Target residue R61 sits in a loop with two acids, D57 and D62, near enough that one binder side chain can reach all three. Next to it is a greasy pocket lined by V10, F27 and F56, and beyond that run the strand residues Y33, F66 and R68. What does a binder need in order to sit well here? The target is the KTSC domain-containing protein from Luteibacter pinisoli, and the binder is a nanobody that reaches it mostly through CDR3, with help from CDR2 and CDR1.

None of these binders has been made or tested; the structures and the effects on binding are all computed. Each mutant is compared with the working design, and replaces it only when the swaps are expected to help. Residues are numbered sequentially along each chain, not by an antibody scheme.

Target sequence: MMRERVDSSVMAAIGYDPDAQVMEVEFVSGAVYRYAPVSGALYARFRTASSLGQFFDAYIRDVVPFTRLV
Starting binder, the first working design: QVQLQESGGGLVQAGGSLRLSCAASGRTSGLAQMGWYRQAPGKERELVATILKGGNAVYADSVRGRFTIARDNAKNTVYLQMNSLNPEDTAVYYCNAEVRNEYSFDYYDYWGQGTQVTVSS

Here is the predicted structure of the unmutated complex.
């Protein structure tokens, strides 16, 4: 999956596959996590949030099941 | 540190059922996600199911509709009800726990020693 670099103090890059409803998040630490399911609506809200870190912590971090990739 | 203890594995005939349990002990504050992975001989470990503290769960396609994951947060215990078992489900089943890291968005990753499930035809 291709990830786009983002402007965040905690995240380096984010990728999304709308057909699989899978999101990958690369943190500045180098850790990469796969989150699923992530709806297109949830992803759109995330990427338009004023703070990616605050939105992630509130709506994704402990709400969407995940696995560690790296 | 978190310790994970699996139980409930064994030998079962095809079409049968088993219920796996995994209890977490130790420093379990921040225990965010628990789940089950499995590894058959000569294969890589694969996800079976995961469940968040709030109850949101994910299943591998191969087990959807046959397996159910459940979590008792008061006991820090996760269960896997496995129905309609077939020989392809034969594997060592590993409990996994992801504990929130206070200092980053990472998780501390813990694994049980595994419990054998064998499905005979």
């Amino acid at each position: 999956m291709m990830r786009e670099r983002v402007d965040s103090s905690v995240m380096a890059a984010i990728g999304y596959d709308p057909d699989a409803q899978v999101m990958e998040v690369e943190f500045v630490s180098g850790a990469v996590y796969r989150y699923a399911p992530v709806s297109g609506a949830l992803y759109a809200r995330f990427r338009t949030a004023s703070s990616l870190g605050q939105f992630f912590d509130a709506y994704i971090r402990d709400v969407v099941p995940f696995t560690r990739l790296v | 540190q978190v310790q994970l203890q699996e139980s409930g594995g064994g030998l079962v005939q095809a079409g049968g059922s088993l219920r796996l349990s995994c209890a977490a002990s130790g420093r379990t504050s921040g225990l965010a996600q628990m789940g089950w992975y499995r590894q058959a001989p000569g294969k890589e470990r694969e996800l079976v199911a995961t469940i968040l503290k709030g109850g949101n769960a994910v299943y591998a396609d191969s087990v959807r509709g046959r397996f159910t994951i459940a979590r008792d947060n008061a006991k820090n215990t996760v269960y896997l009800q496995m129905n309609s078992l077939n020989p392809e489900d034969t594997a060592v089943y590993y409990c996994n726990a992801e504990v929130r890291n206070e200092y980053s968005f990472d998780y501390y990753d813990y694994w049980g020693q595994g419990t054998q499930v064998t499905v005979s035809s």

Problem: V58 in CDR2 lies against target P65, and E98 in CDR3 lies against target F66. What happens with V58N+E98Q?

Solution: The mutant is expected neither to help nor to hurt, so the working design stays. N58 still rests on P65 and Q98 still rests on F66. Elsewhere, binder D106 loses its hydrogen bond to target S29. The unchanged packing suggests that neither the greasy side chain at 58 nor the charge at 98 is essential.

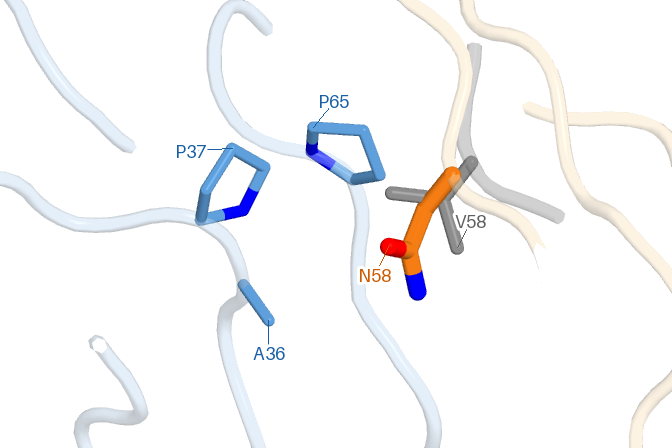
Close-up of V58N near target A36, P37 and P65, with the old side chain gray, the new one orange and the target blue. These views use one predicted model apiece and draw its polar contacts as dashes; the text follows the consensus of the predictions, so the two can differ.

Problem: R100 and Y107 are both in CDR3, close to target R61 and D62. How does R100M+Y107W fare?

Solution: This mutant is expected to hurt, and it is dropped. In the working design, R100 forms salt bridges with target D57 and D62 and lies along R61, while Y107 packs on Y33 and F66 and hydrogen-bonds to D62 and to the backbones of Y33 and R61. The mutant's pose is too uncertain to read new contacts. A likely factor is that methionine has no charge to offer the two acids.

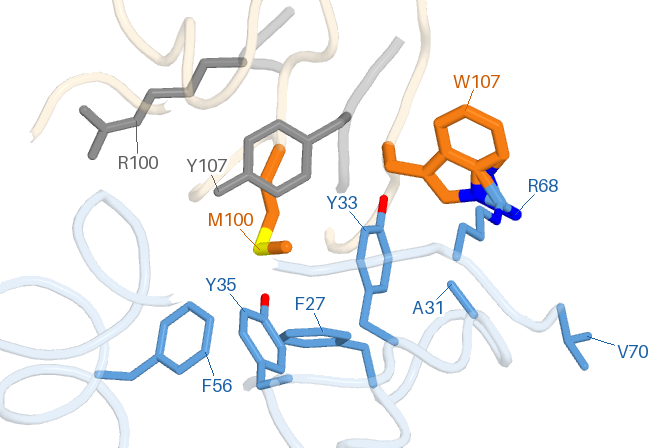
Close-up of R100M and Y107W with target F27, A31, Y33, Y35, F56, R68 and V70.

Problem: F105 fills the greasy pocket from CDR3, and Y107 sits beside it. What does F105L+Y107D do?

Solution: Binding is expected to be hurt, so the working design is unchanged. F105 packs on target V10, F27, G53, F56, D57 and R61, and Y107 makes the contacts already described. No dependable pose shows what L105 and D107 do instead. Perhaps the new negative charge at 107 is unwelcome near target D62.

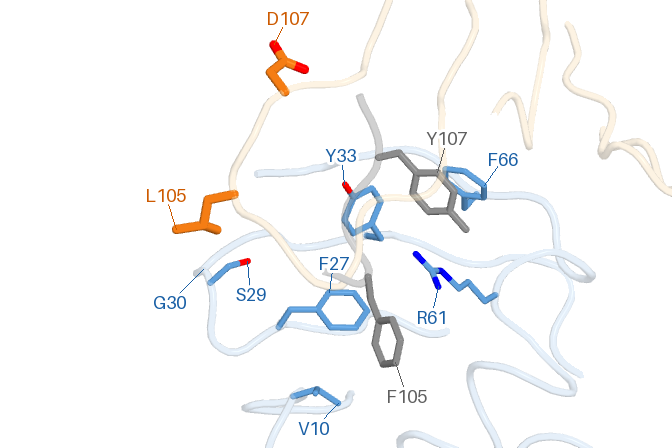
Close-up of F105L and Y107D, laid onto the earlier design's pose, with target V10, F27, S29, G30, Y33, R61 and F66.

Problem: N56 in CDR2 sits over target P65, and N101 in CDR3 meets R61. What comes of N56M+N101W?

Solution: The pair is expected to hurt and is not kept. N56 hydrogen-bonds to the backbone of target V63 and packs on P65; N101 uses its own backbone to hydrogen-bond to R61. Again the modelled pose is unreliable, so the contacts cannot divide the blame. Tryptophan's bulk at 101 may be hard to place.

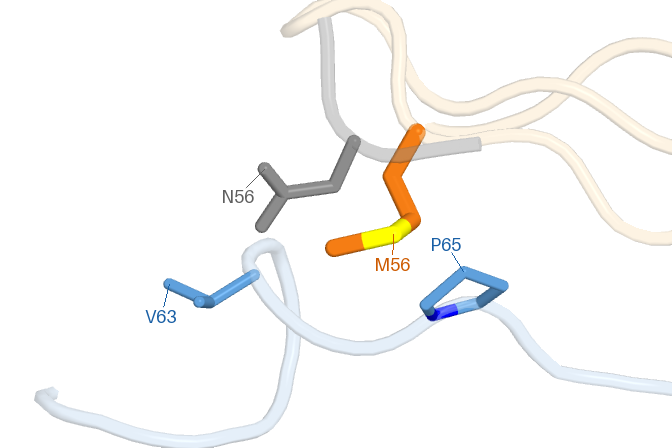
Close-up of N56M with target V63 and P65.

Problem: A32 in CDR1 only grazes target D62, while N56 and F105 are as before. What does A32S+N56L+F105V change?

Solution: Nothing much is expected either way, and the working design carries on. S32 gains a hydrogen bond to D62. L56 keeps its packing on P65 but gives up the hydrogen bond to V63's backbone. V105 still packs on V10, F27, F56 and D57, loses G53 and R61 as packing partners, and adds a backbone hydrogen bond to R61. Around them, E98 hydrogen-bonds to Y33, D106 gains a backbone hydrogen bond to R61 and Y107 packs on R61, while L52 comes away from F66. The gains and losses may simply offset each other.

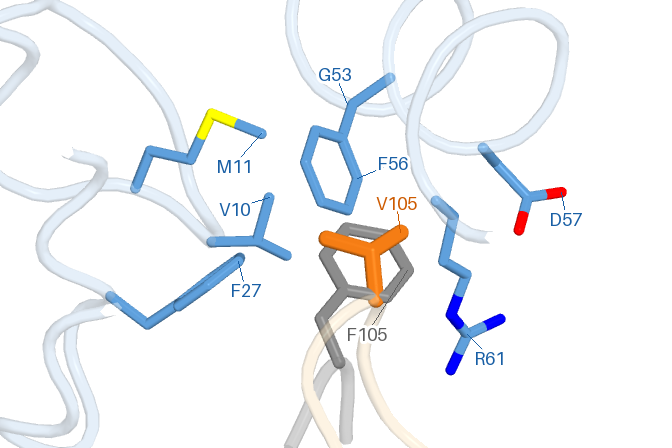
Close-up of F105V with target V10, M11, F27, G53, F56, D57 and R61.

Problem: Positions 100 and 107 come up again, with different chemistry. How does R100K+Y107N compare with the working design?

Solution: It is expected to help, and both swaps are carried forward. K100 keeps the salt bridge with target D62 and the packing on R61, though the one with D57 goes. N107 gives up the tyrosine's packing on Y33 and F66 and its side-chain hydrogen bonds, and makes backbone hydrogen bonds to Y33 and R68. Nearby, Y37 now packs on T67 and D106 on A31. Keeping a positive charge beside D62 probably matters, but the contacts do not fully explain the gain.

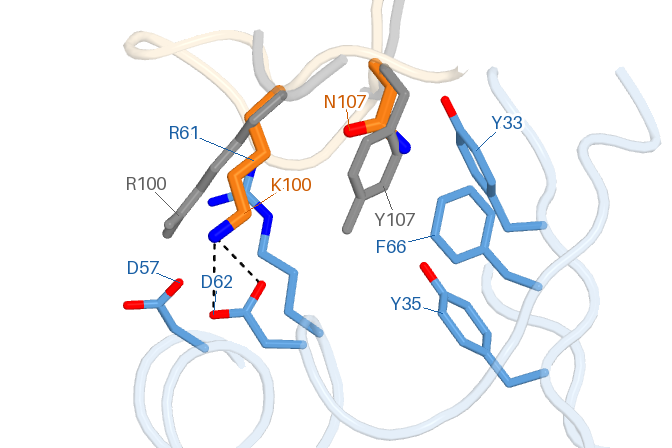
Close-up of R100K and Y107N with target Y33, Y35, D57, R61, D62 and F66.

Problem: S104 and F105 are neighbors in CDR3. What if the aromatic ring moves one place along, as S104F+F105G?

Solution: The mutant is expected to hurt badly, and the working design keeps S104 and F105. There, S104 makes a backbone hydrogen bond to target R61 while F105 fills the pocket around V10, F27 and F56. Glycine has no side chain to do that job. Whether F104 takes it over cannot be told, since the prediction settles on no clear pose.

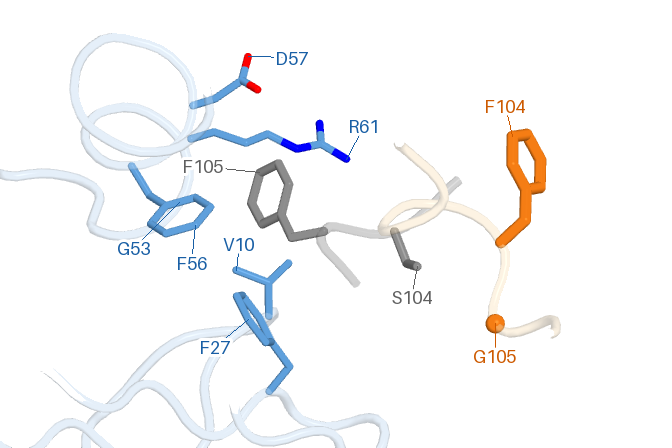
Close-up of S104F and F105G, laid onto the earlier design's pose, with target V10, F27, G53, F56, D57 and R61.

Problem: S104F can also be tried with F105 left in place. What does V58A+E98Q+S104F do?

Solution: Here the swaps are expected to help, and all three join the working design. Yet the contacts hardly move: A58 still packs on target P65, Q98 still packs on F66, and F104 keeps the backbone hydrogen bond to R61 that S104 made. L47 takes over from Y37 in packing on T67. None of this accounts for the gain, nor does it show which swap matters.

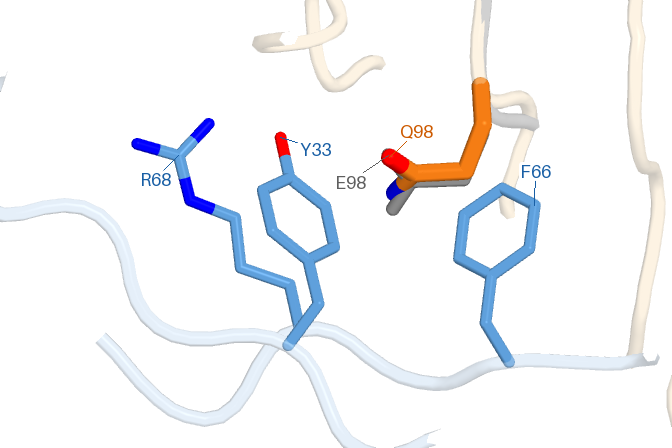
Close-up of E98Q with target Y33, F66 and R68.

Problem: T50 and A57 in CDR2 lie at the edge of the interface, near target P65, and F105 is in the pocket. What follows from T50L+A57V+F105I?

Solution: A large loss is expected, so the mutant goes no further. L50 does pack on P65 and F66, where T50 only skims them, and V57 stays at the margin of P65. I105 holds F27, F56 and R61 and adds a backbone hydrogen bond to R61, but loses V10, G53 and D57. D106 now packs on F27, while L52 leaves F66 and N56 leaves P65. The bulkier side chains at 50 and 57 may be pushing CDR2 out of place.

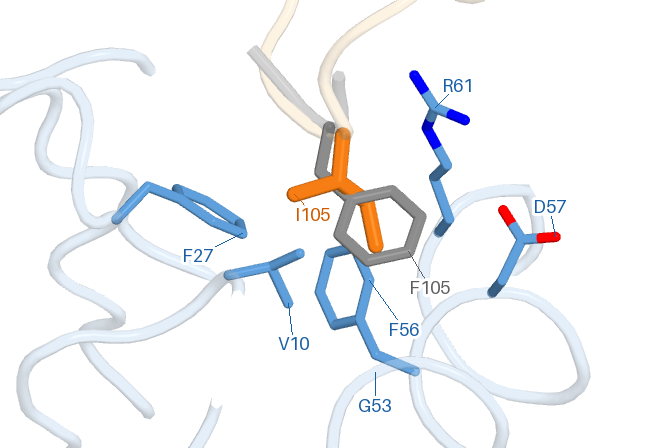
Close-up of F105I with target V10, F27, G53, F56, D57 and R61.

Problem: The working design now has F104 beside F105, with N101 just touching target R61. What does N101S+F105G do?

Solution: The mutant is expected to help and becomes the working design. S101 touches R61 as lightly as N101 did, and G105 only brushes the pocket. F104 now packs on target V10, F27 and G53, at the cost of its backbone hydrogen bond to R61. Removing one bulky ring probably makes room for the other. F104 and G105 fared badly together earlier, but that mutant lacked A58, Q98 and S101, so the surroundings seem to matter.

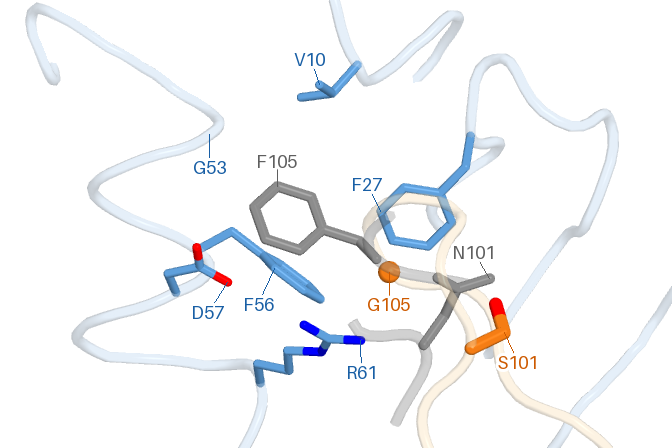
Close-up of N101S and F105G with target V10, F27, G53, F56, D57 and R61.

Problem: L52 in CDR2 covers target V63, V64, P65 and F66, and Y103 in CDR3 packs on S29. What is the effect of L52A+Y103F?

Solution: This pair is expected to help, and both swaps are kept. A52 touches only V63, and F103 still packs on S29. In CDR2, K53 now packs on D62 and G54 forms a backbone-to-backbone hydrogen bond with it. D106 packs on Y33 but drops its hydrogen bond to S29; L47 leaves T67, and N107 loses its backbone hydrogen bond to R68. The smaller alanine may let CDR2 settle closer to D62.

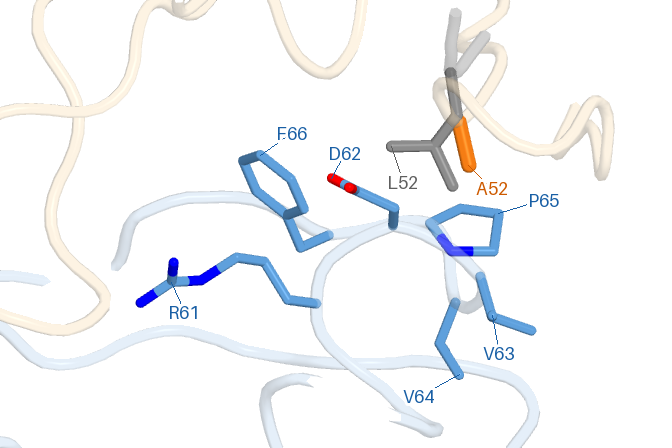
Close-up of L52A with target R61, D62, V63, V64, P65 and F66.

Problem: D106 in CDR3 faces target Y33 and R68, next to G105. How does G105A+D106S fare?

Solution: It is expected to hurt badly, and the working design stands. D106 packs on target A31 and Y33, hydrogen-bonds to Y33 and forms a salt bridge with R68; S106 merely grazes Y33 and R61. A105 makes only light contact. F103 also leaves S29, and N107 loses its hydrogen bond to Y33 and its packing on F66. Serine is probably too small to keep the packing at 106.

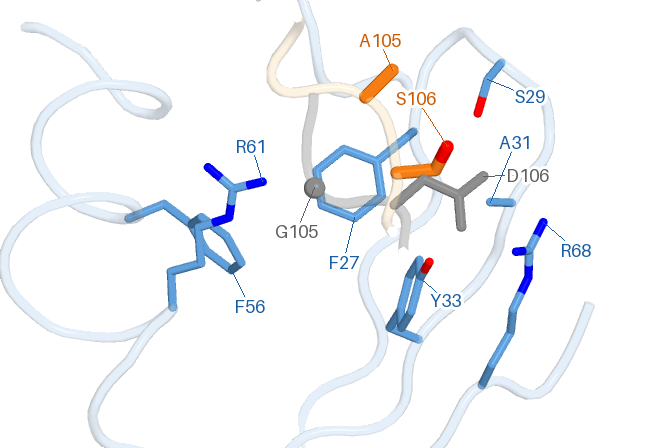
Close-up of G105A and D106S with target F27, S29, A31, Y33, F56, R61 and R68.

Problem: What if charge is added in both CDR2 and CDR3, as T50K+N56D+G105K?

Solution: Severe harm is expected, and none of the swaps is kept. T50 and G105 make only light contact in the working design, whereas N56 hydrogen-bonds to the backbone of target V63 and packs on P65. The model finds no trustworthy pose for the mutant. Lysine at 105 is long, and may crowd a spot where glycine has no side chain at all.

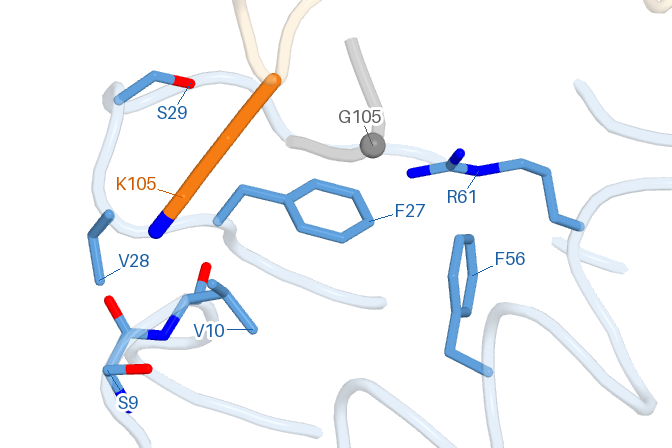
Close-up of G105K, laid onto the earlier design's pose, with target S9, V10, F27, V28, S29, F56 and R61.

Problem: F103 can return to tyrosine while D106 loses its acid. What does F103Y+D106A do?

Solution: The mutant is expected to hurt, so the working design remains. Y103 only skims target S29, where F103 packs. A106 loses the hydrogen bond to Y33 and the salt bridge with R68, and barely meets A31 and Y33. N107 gains a backbone hydrogen bond to R68 but leaves F66. Alanine, like serine, is probably too small for position 106.

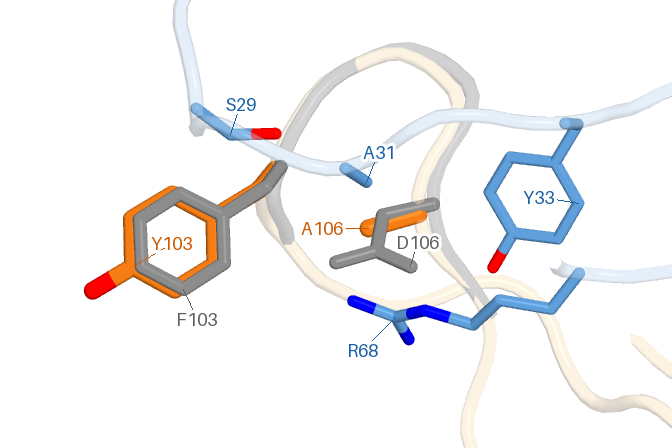
Close-up of F103Y and D106A with target S29, A31, Y33 and R68.

Problem: F103 lies near target S29, and G105 near F27. What results from F103I+G105E?

Solution: Binding is expected to be hurt badly, and the swaps are discarded. I103 has no lasting contact with the target. E105 packs on F27, but D106 and N107 both lose their hydrogen bonds to Y33, and N107 comes off F66. Glutamate's charge is a poor match for greasy F27, which may be part of the trouble.

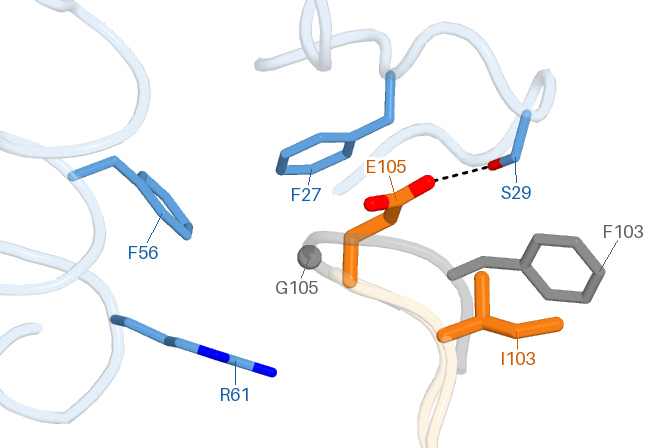
Close-up of F103I and G105E with target F27, S29, F56 and R61.

Problem: F104 now holds the pocket, and N107 holds target Y33 and F66. What does F104M+N107D do?

Solution: Again a large loss is expected, and the working design is untouched. M104 keeps F27, F56 and D57 but loses V10 and G53. D107 swaps its contacts with Y33 and F66 for a salt bridge with R61. G105 gains a backbone hydrogen bond to S29, while F103 leaves S29 and D106 loses A31 and its hydrogen bond to Y33. Methionine has no aromatic ring, so it probably fills the pocket less well.

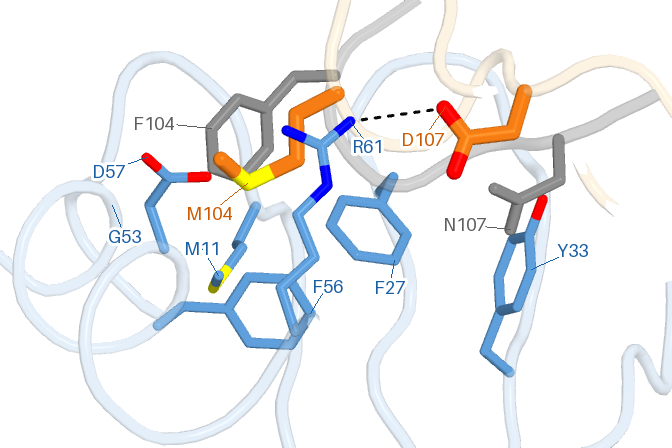
Close-up of F104M and N107D with target M11, F27, Y33, G53, F56, D57 and R61.

Problem: What if the ring at 104 gains a hydroxyl while its neighbor gains a side chain, as F104Y+G105M?

Solution: The mutant is expected to do much worse than the working design, and is set aside. M105 takes over the pocket, packing on target V10, F27, G53, F56, D57 and R61, and Y104 ends up on V28 and S29. D106 trades its hydrogen bond to Y33 and salt bridge with R68 for a hydrogen bond to S29. N107 gains a backbone hydrogen bond to R68, and F103 leaves S29. A flexible methionine is probably a weaker filling here than an aromatic ring.

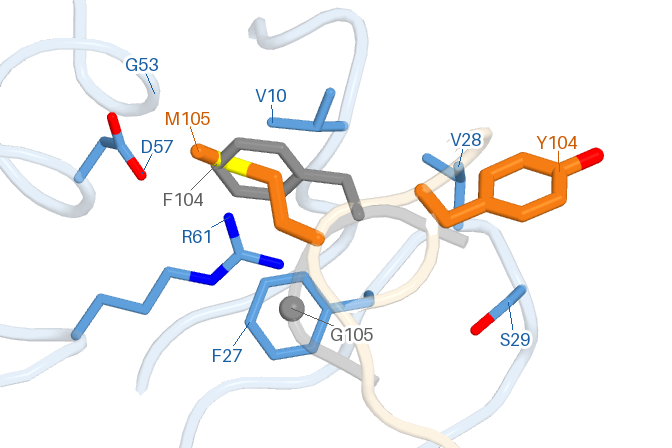
Close-up of F104Y and G105M with target V10, F27, V28, S29, G53, D57 and R61.

Problem: K53 in CDR2 packs on target D62, and A57 lies at the fringe of P65. How does K53H+A57L turn out?

Solution: It is expected to hurt badly, so K53 and A57 stay. H53 still packs on D62, and L57 touches P65 no more than A57 does. A32 now packs on F66, K100 packs on D62 and moves away from R61's like charge, and D106 gains a backbone hydrogen bond to R61; F103 leaves S29 and D106 leaves Y33. These changes do not explain so large a loss, though leucine's extra bulk at 57 may disturb the loop.

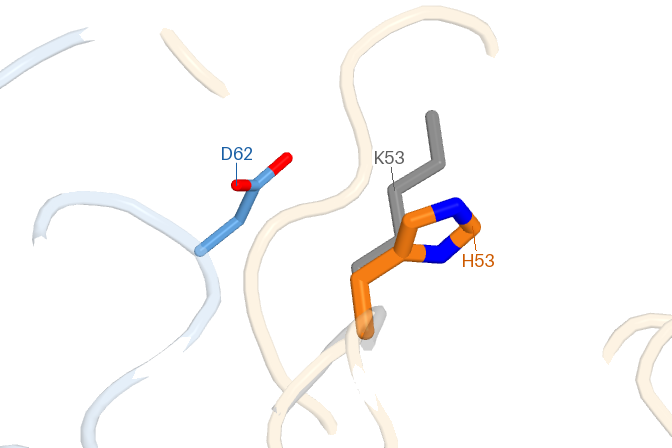
Close-up of K53H with target D62.

Problem: F104Y can also be tried with G105 left alone. What does F104Y+D106T do?

Solution: No real change is expected, and the working design is kept. Y104 stays in the pocket against target V10, F27, F56 and D57, and hydrogen-bonds to D57 and to the backbone of G53. T106 still packs on A31 and Y33 but has neither the hydrogen bond to Y33 nor the salt bridge with R68. F103 leaves S29. The tyrosine's new hydrogen bonds may make up for what is lost at 106.

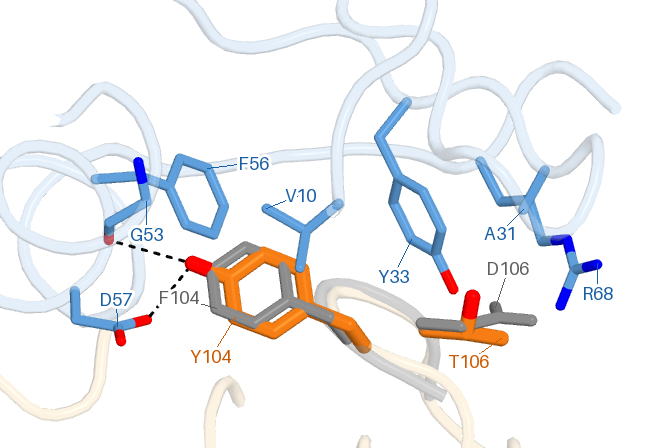
Close-up of F104Y and D106T with target V10, A31, Y33, G53, F56, D57 and R68.

The best design overall is therefore the one completed by L52A+Y103F. Compared with the start it carries L52A+V58A+E98Q+R100K+N101S+Y103F+S104F+F105G+Y107N, and it is expected to bind far better.

Final binder: QVQLQESGGGLVQAGGSLRLSCAASGRTSGLAQMGWYRQAPGKERELVATIAKGGNAAYADSVRGRFTIARDNAKNTVYLQMNSLNPEDTAVYYCNAQVKSEFFGDNYDYWGQGTQVTVSS

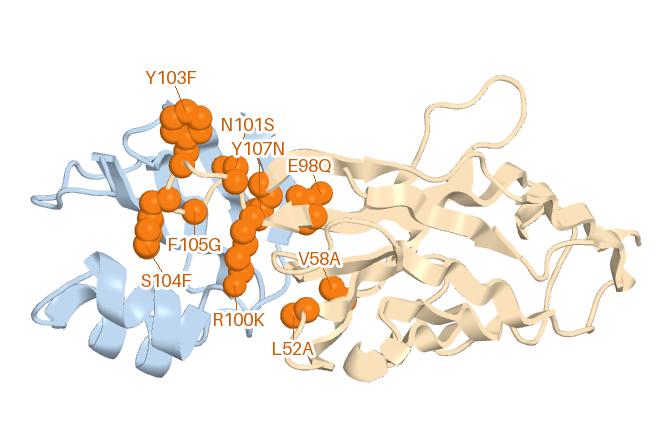
The whole final complex, target pale blue and binder pale orange, with the side chains that differ from the start as orange spheres.

So what does this target want from a binder? The predictions favor an aromatic ring in the pocket formed by V10, F27, G53, F56 and D57. In the final design F104 supplies it, and tyrosine looks tolerable there. Glycine at 105 goes with that arrangement: once F104 holds the pocket, every mutant that puts a side chain at 105 is expected to do much worse, though always alongside other swaps.

Around the pocket, polar and charged groups have their places. Position 100 favors a positive charge facing D62, and lysine serves well. Position 106 favors a side chain large enough to pack on A31 and Y33; aspartate also pairs with R68, threonine may do, and serine and alanine appear in losing mutants. Asparagine suits 107, where it meets Y33 and F66, while aspartate and tryptophan are best avoided. Phenylalanine at 103 rests on S29 and seems a sound choice, though the swaps there never came alone.

CDR2 seems to want small side chains. Alanine at 52 and 58 belongs to the best design, and bulk at 50 or 57 appears only in mutants expected to do much worse. N56 is worth keeping for its hold on V63 and P65, although leucine there did no clear harm in one mixture. Because most swaps were tried together, these are leanings to test one at a time, not rules.